# Mutating a nanobody against a Photobacterium aminopeptidase

The target is an aminopeptidase from Photobacterium, possibly a single domain of it: MTAASETHFGVRELDNEQGCLHLQTPDFDYDSFADVAQALVTVLGASVVEKEANADLHIWLIDFEGCRMMLKGEHYSAAMWLELLSRDDSDTLAFLASWLNKLTQ

The starting nanobody is: EVQLVESGGGVVQPGGSLRLSCAASGFTFDDYNFSWVRQAPGKGPEWVSWINTRGGKPFYADSVKGRFTISRDNSKNTLYLQMNSLRPEDTALYYCATDDPDTGNFESSSQGTLVTVSS

Backbone model:
């Protein structure tokens, strides 16, 4: 990740109660979600396990260091967030939030 | 006043070991996650390791996995980084930093201690 401003991932809100990490991302629509999401997965050093889409929602199952979670995007609001499958992995979201904040520093 | 004071840096030969410490005061140590960050001359900061408030499930950059170990002693308000099998590319200014576990936001960092790995 460079000083160039083309990839702007950040933390909008870490919601430990709901197990969600809401992200700041480049703008996207239904068709461009995949490009933005893949860039995020690459930045995190994660991998994509499965991709699903319905109505206005994209849902990707991703794996980070053995922790599986959902990467979700709603194109209408351009909202993107990570969502835990297990509360046992709450440390992973906290780490990712911290890491994303340091990358944008 | 929040303070983070690190120590343990120095000059070592390749293959050597160092243990860095970061002593905290002026805040509730137990409430924060901690990171070690390093910056080599002429380069940007590089995240090294991270540990949660209770010391479980630490994370490491790929470049240091298996060689570095982060730990914390909440009773002594001190964070540690054990660095083994040091390489010349580990040469950098190392500093510790706090994160708020509820937001992930960066709160404070130390000034840094220099680690030089050379023959």
């Amino acid at each position: 990740m460079t000083a160039a401003s083309e990839t702007h991932f950040g933390v909008r809100e870490l919601d430990n109660e709901q197990g969600c990490l809401h992200l700041q991302t480049p703008d996207f629509d239904y068709d461009s979600f995949a490009d933005v999401a893949q860039a995020l997965v690459t930045v995190l050093g994660a991998s994509v396990v499965e991709k699903e889409a319905n109505a206005d929602l994209h849902i990707w199952l991703i794996d980070f260091e053995g922790c599986r979670m959902m990467l979700k995007g709603e194109h209408y609001s351009a909202a993107m967030w990570l969502e835990l499958l297990s509360r046992d992995d709450s440390d992973t979201l906290a780490f990712l939030a911290s890491w994303l904040n340091k990358l944008t520093q | 006043e929040v303070q983070l004071v690190e120590s343990g840096g120095g000059v070592v030969q390749p293959g050597g070991s160092l243990r860095l410490s970061c002593a905290a005061s002026g805040f509730t140590f137990d409430d924060y996650n901690f990171s070690w960050v390093r910056q080599a001359p002429g380069k940007g900061p590089e995240w090294v390791s991270w540990i949660n408030t209770r010391g479980g499930k630490p994370f490491y950059a790929d470049s240091v996995k298996g060689r570095f170990t982060i730990s914390r002693d909440n009773s002594k308000n001190t964070l540690y980084l054990q660095m083994n099998s040091l390489r010349p590319e580990d040469t950098a200014l190392y500093y510790c930093a706090t994160d708020d576990p509820d937001t992930g936001n960066f709160e404070s960092s130390s000034q840094g201690t220099l680690v030089t790995v050379s023959s």

Every structure and every verdict on binding here comes from computation, not experiment.

## Round 1: D99F

What happens when the nanobody's D99 trades its charge for an aromatic ring? D99F ranks lower. The aspartate hydrogen-bonds to target S98 and forms a salt bridge with target K102. Phenylalanine can do neither, which may be why the variant has no reliable pose.

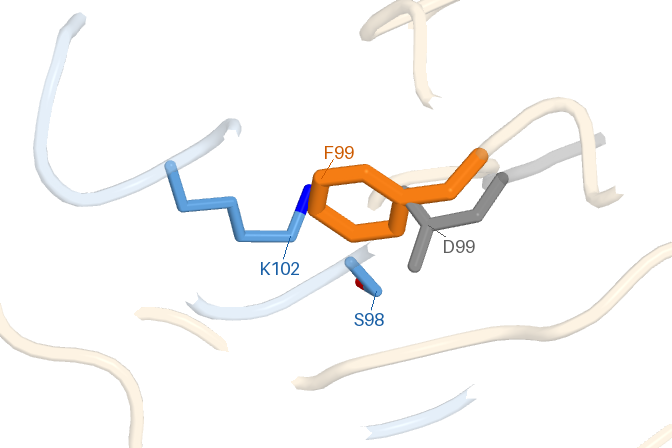
D99F laid onto the earlier pose, with the old side chain gray, the new one orange, and target S98 and K102 blue. Dashes in these pictures mark polar contacts in a single prediction; the text follows the consensus of the predictions, so the two can differ.

## Round 2: P101V

How does valine compare with the binder's P101? P101V is predicted to weaken binding. The proline's backbone hydrogen-bonds to target N16, whereas the variant cannot be placed confidently. Proline's rigidity may hold this loop in shape.

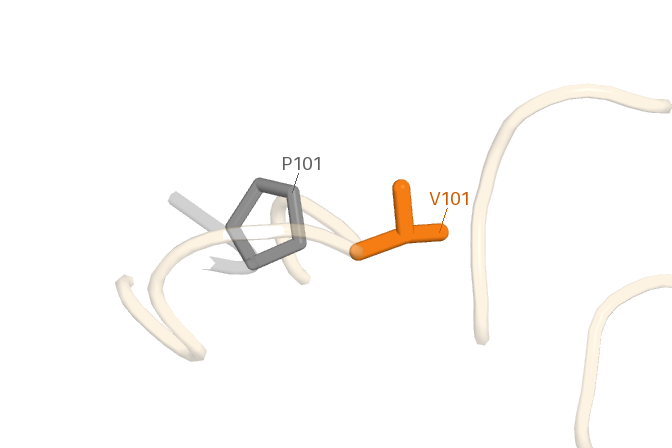
P101V, with no target residue near enough to draw.

## Round 3: F59I/P101S

What if serine goes there, alongside isoleucine at 59? With F59I/P101S the modelled interface deteriorates, and the pose becomes uncertain. The binder gives up both the proline and a ring that rests against target F64, T92 and F95, so either change could be responsible.

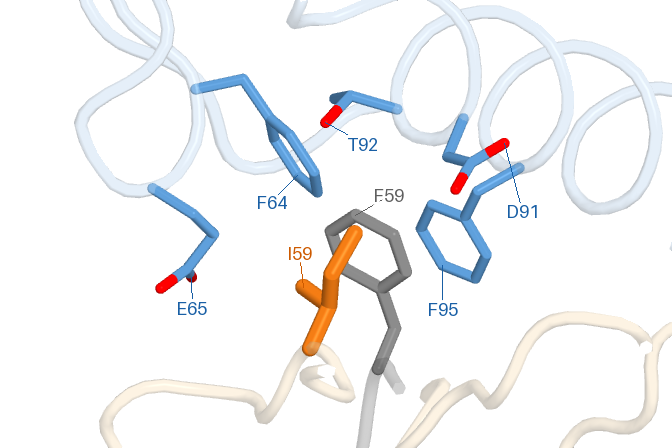
F59I among target F64, E65, D91, T92 and F95.

## Round 4: F59R

Does a positive charge suit position 59? F59R ranks lower. Target E65 is nearby, but no dependable pose emerges to show a pairing. Arginine is probably a poor substitute for a ring lying against the target's phenylalanines.

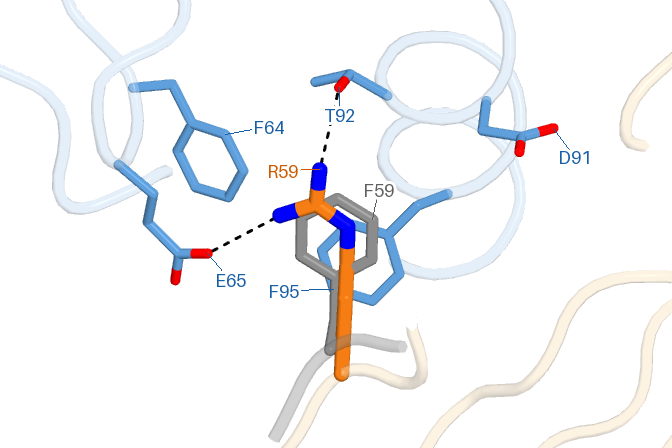
F59R beside target F64, E65, D91, T92 and F95.

## Round 5: F59L

And leucine, which stays hydrophobic? F59L is also expected to weaken binding, and its placement is unresolved. Target F64 and F95 seem to call for more than greasiness, perhaps the reach or flat face of phenylalanine.

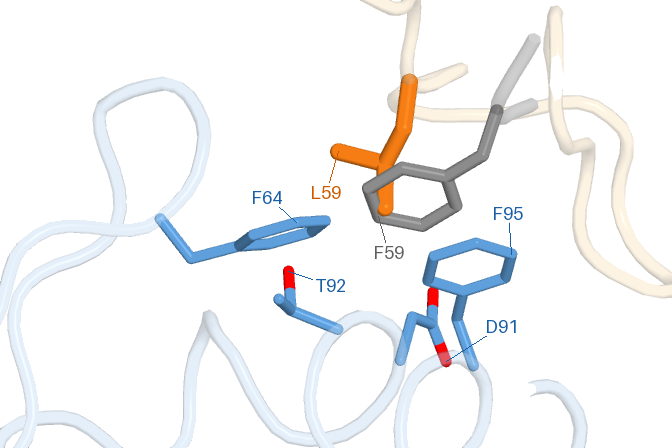
F59L with target F64, D91, T92 and F95.

## Round 6: N52K/D99Y

What do lysine at 52 and tyrosine at 99 do together? N52K/D99Y ranks far lower. Gone are the asparagine that hydrogen-bonds to target D91 and the aspartate that engages target S98 and K102. No trustworthy pose shows what replaces these contacts, and the two effects cannot be separated.

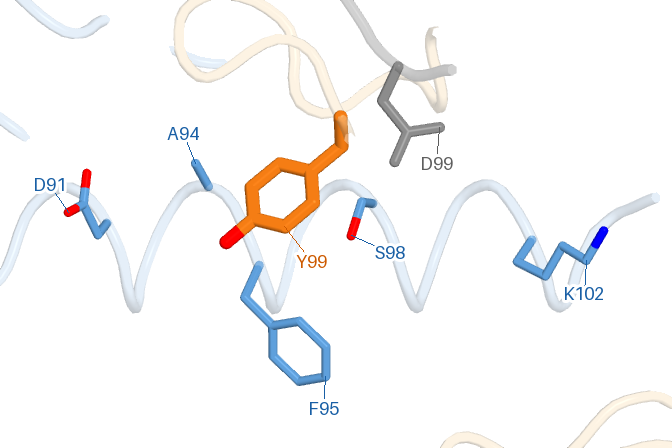
D99Y near target D91, A94, F95, S98 and K102.

## Round 7: F59M/T103E

How about methionine at 59 with glutamate at 103? F59M/T103E ranks about level, so the starting design remains the template on which mutations are made. In a shifted pose, methionine meets target F64, E65 and T92 but not F95. Binder T103 grazes target V11, L14, A97 and N101; glutamate grazes only L14.

Gains and losses elsewhere may cancel. Binder V37 and W47 add packing on target W99 and F64, and binder D102 takes over the backbone bond to target N16, while binder D99 loses its hydrogen bond to target S98.

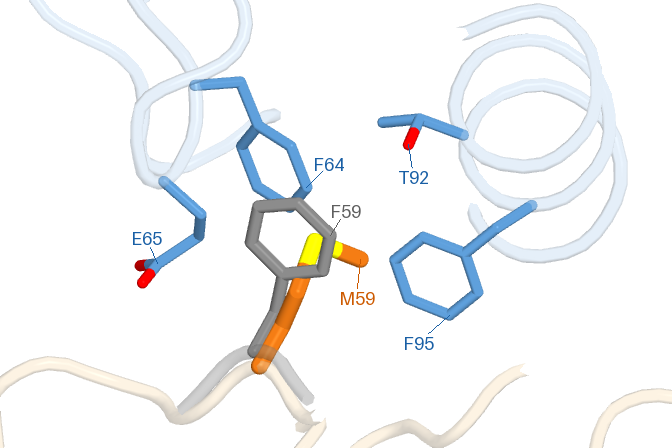
F59M with target F64, E65, T92 and F95, the old binder laid onto the new pose.

## Round 8: P58T

What follows when the binder's P58 becomes threonine? P58T is predicted to strengthen binding and becomes the template. Neither residue keeps steady contact with the target, but neighbouring binder F59 now also packs against target E65. Removing proline may let the backbone seat that ring better.

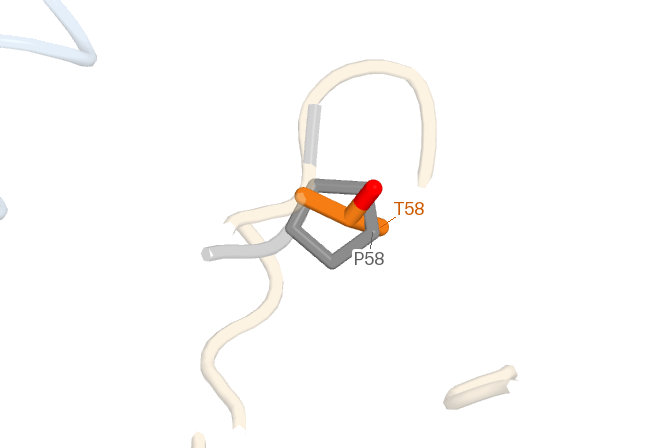
P58T, with no target residue within drawing range.

## Round 9: N105S

What does shortening the binder's N105 to serine do? N105S leaves the ranking essentially unchanged and is not kept. A hydrogen bond to target N101 fades to a light touch, suggesting that this bond contributes little.

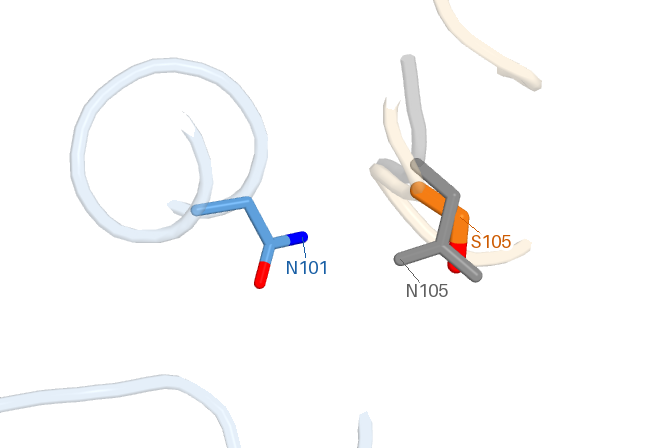
N105S next to target N101.

## Round 10: T103M

How does a longer, hydrophobic side chain fare at 103? The modelled interface deteriorates sharply with T103M. Methionine keeps none of threonine's light contacts, and the pose moves, separating binder W50 from target A94 and binder N52 from target D91. Those distant losses may explain the cost.

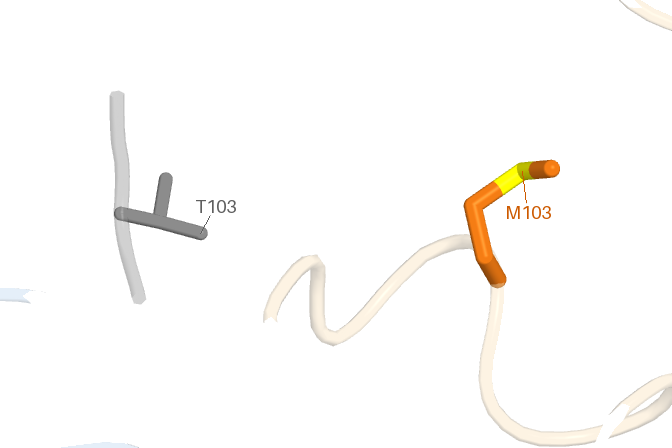
T103M, the old binder laid onto the new pose, with no target residue close enough to show.

## Round 11: F106E

What if the binder's F106 becomes an acid? F106E ranks higher and joins P58T in the template. Phenylalanine only brushes target K102, and glutamate only brushes target Q105. A negative charge may suit the lysine's neighbourhood, but no salt bridge appears, and the contacts leave the gain unexplained.

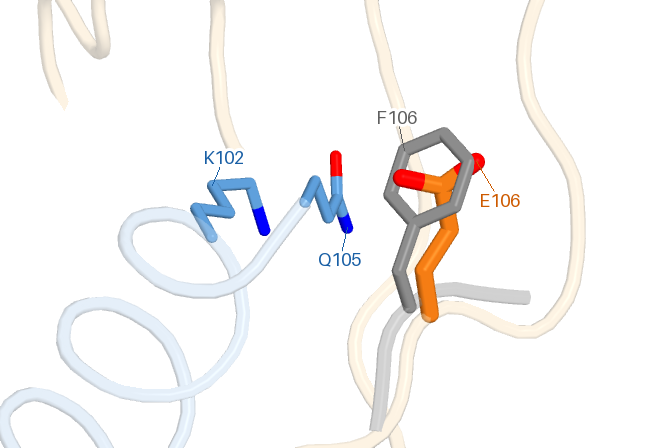
F106E with target K102 and Q105.

## Round 12: T103E

How does glutamate at 103 behave without F59M? On this template, T103E is predicted to weaken binding greatly. Threonine's light contacts vanish, the pose shifts, and hydrogen bonds break from binder P101 to target N16 and from binder G104 and N105 to target N101. Since round 7 tolerates this mutation, its effect apparently depends on the surrounding sequence.

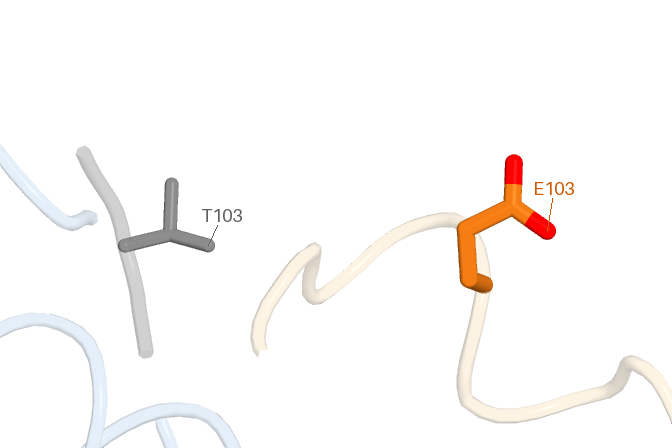
T103E, the old binder laid onto the new pose, with no target residue in range.

## Round 13: N33K/W50N

What comes of lysine at 33 and asparagine at 50? N33K/W50N ranks far lower, with no credible pose. Binder N33 just skims target A94, while binder W50 covers target D91, A94 and F95. Losing that broad ring is a plausible cause, though the lysine may matter too.

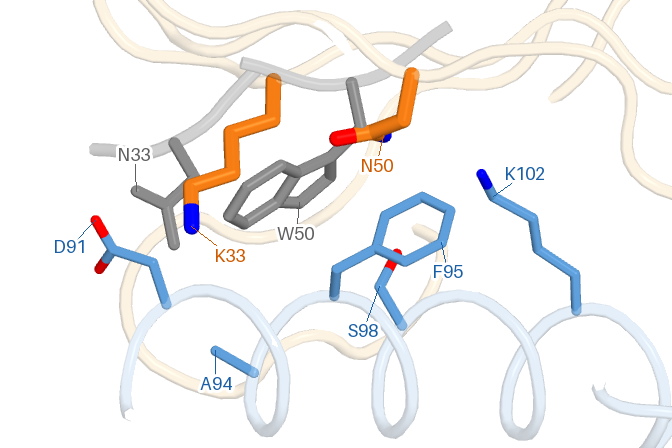
W50N and N33K with target D91, A94, F95, S98 and K102.

## Round 14: N33W

Suppose position 33 alone grows into tryptophan? N33W makes the modelled interface deteriorate severely. The new ring packs against target D91 and A94, and binder K57 gains salt bridges to target D89 and D91. However, binder N52 loses target D91, and binder W50 loses target A94. The added bulk seems to displace contacts worth more than those it creates.

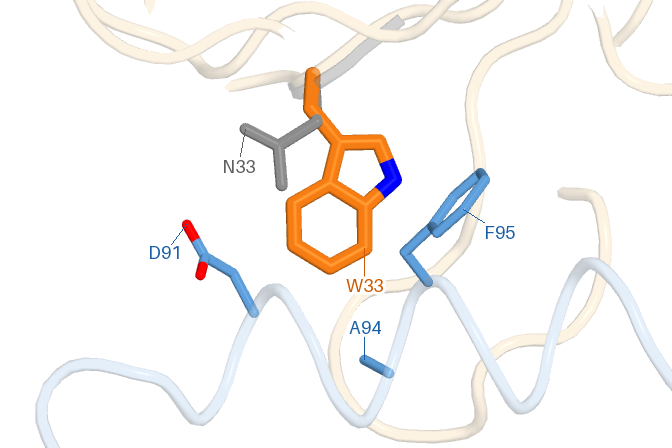
N33W with target D91, A94 and F95, the old binder laid onto the new pose.

## Round 15: N52G/N105T

What if two binder asparagines become glycine and threonine? N52G/N105T ranks lower. Their hydrogen bonds, to target D91 and N101 respectively, dwindle to faint contacts. The neutral N105S result points toward position 52 as the cause, without isolating it.

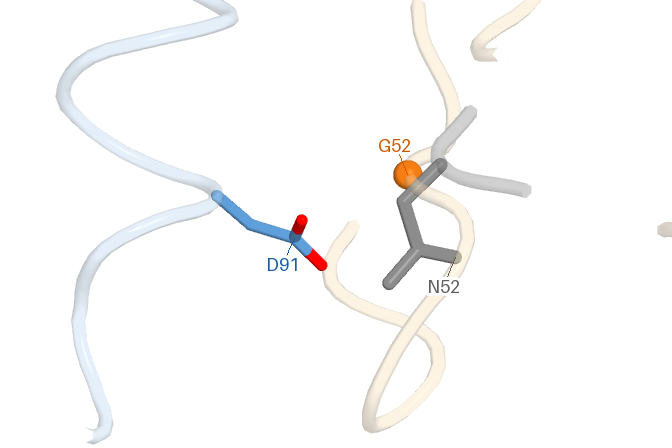
N52G beside target D91.

## Round 16: F59R

How does arginine at 59 fare on the current template? Here F59R ranks far lower. It forms a salt bridge with target E65, hydrogen-bonds to target T92 and still meets target F95. Yet packing on target F64 disappears, as does binder K65's bridge to target E65. Arginine appears to swap one ion pair for another while sacrificing aromatic contact.

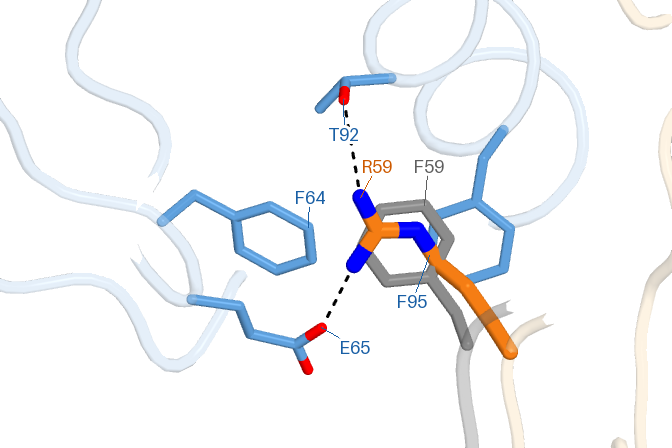
F59R among target F64, E65, T92 and F95.

## Round 17: P101A

What does alanine do in place of the binder's P101? P101A is predicted to weaken binding. The backbone hydrogen bond to target N16 survives, so the contacts offer no explanation. A loss of loop rigidity would fit the alanine, valine and serine variants alike.

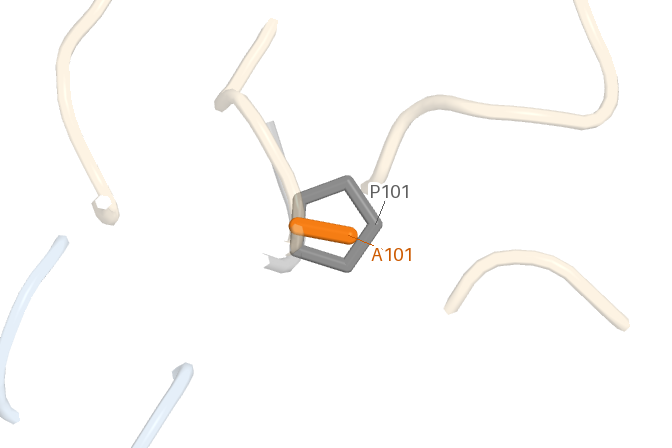
P101A, with no target residue close enough to appear.

## Round 18: D100N/N105R

What about removing an acid at 100 and adding a base at 105? The modelled interface improves with D100N/N105R, and both mutations enter the template. Position 100 has no lasting target contact before or after, and arginine merely grazes target N101 where asparagine makes a hydrogen bond. The contacts do not account for the gain, and neither mutation can claim it alone.

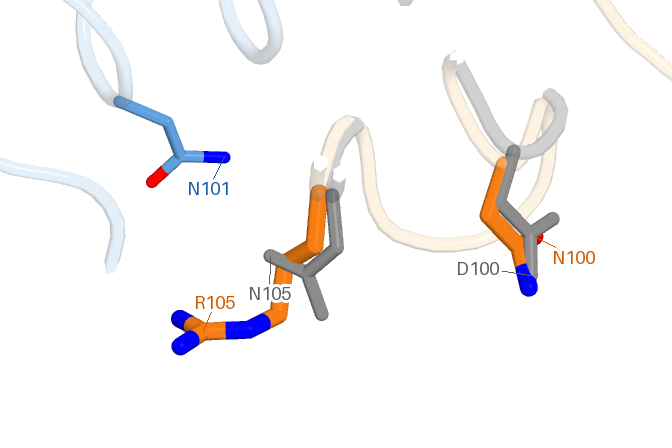
N105R and D100N with target N101.

## Round 19: W50R/K57N

How do arginine at 50 and asparagine at 57 work together? W50R/K57N is expected to weaken binding substantially, and its pose is in doubt. Both original residues lie against target D91, with the tryptophan also spanning target A94 and F95. As in round 13, losing the ring is a likely cause but is not tested alone.

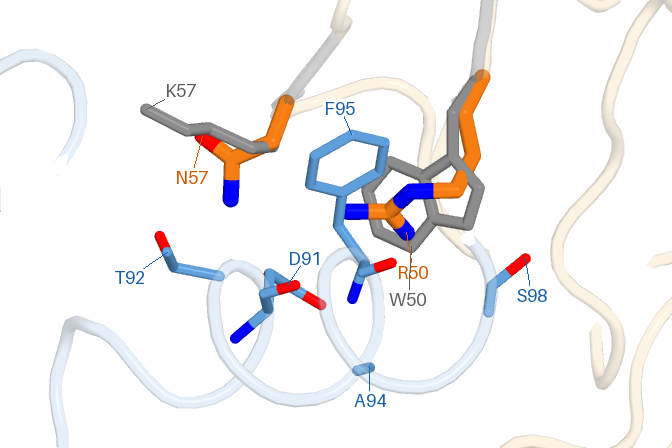
W50R and K57N laid onto the earlier pose, with target D91, T92, A94, F95 and S98.

## P58T/D100N/N105R/F106E

The best design is the template from round 18, which ranks far higher than the start and has a confidently predicted interface.

Its sequence is: EVQLVESGGGVVQPGGSLRLSCAASGFTFDDYNFSWVRQAPGKGPEWVSWINTRGGKTFYADSVKGRFTISRDNSKNTLYLQMNSLRPEDTALYYCATDNPDTGREESSSQGTLVTVSS

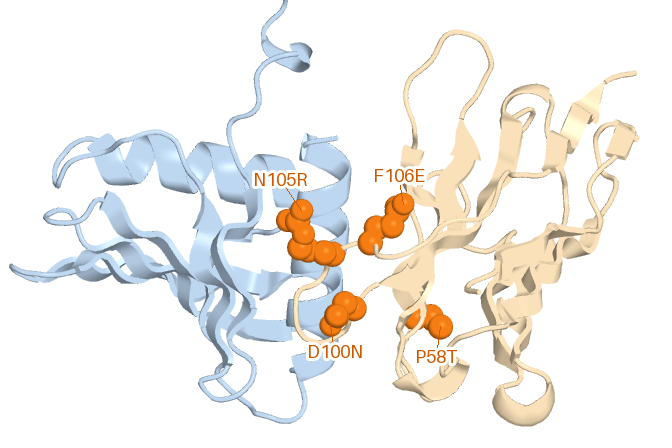
The final complex, target pale blue and binder pale orange, with side chains that differ from the start as orange spheres.

## What does this target want from a binder?

The predictions favor aromatic side chains against the target's helix around F95. Binder W47 meets target F95, W99 and K102, binder W50 covers target D91, A94 and F95, and binder F59 reaches from that helix to target F64. Leucine and arginine at 59 rank lower, and methionine only draws level, in a double mutant.

Around this patch, they favor matched polar partners: binder N52 for target D91, an acid at binder 99 for target S98 and K102, and binder K65 for target E65. The binder's loop holds target N16 and N101 largely through its backbone, and does best with proline at 101 and threonine at 103.

The predicted gains come from the margins, through P58T, F106E and the D100N/N105R pair, none of which makes a firm target contact itself. The models favor exploring such positions while avoiding tryptophan at binder 33, long side chains introduced alone at 103, and any trade of the central rings for polar or charged groups, even when a new salt bridge results.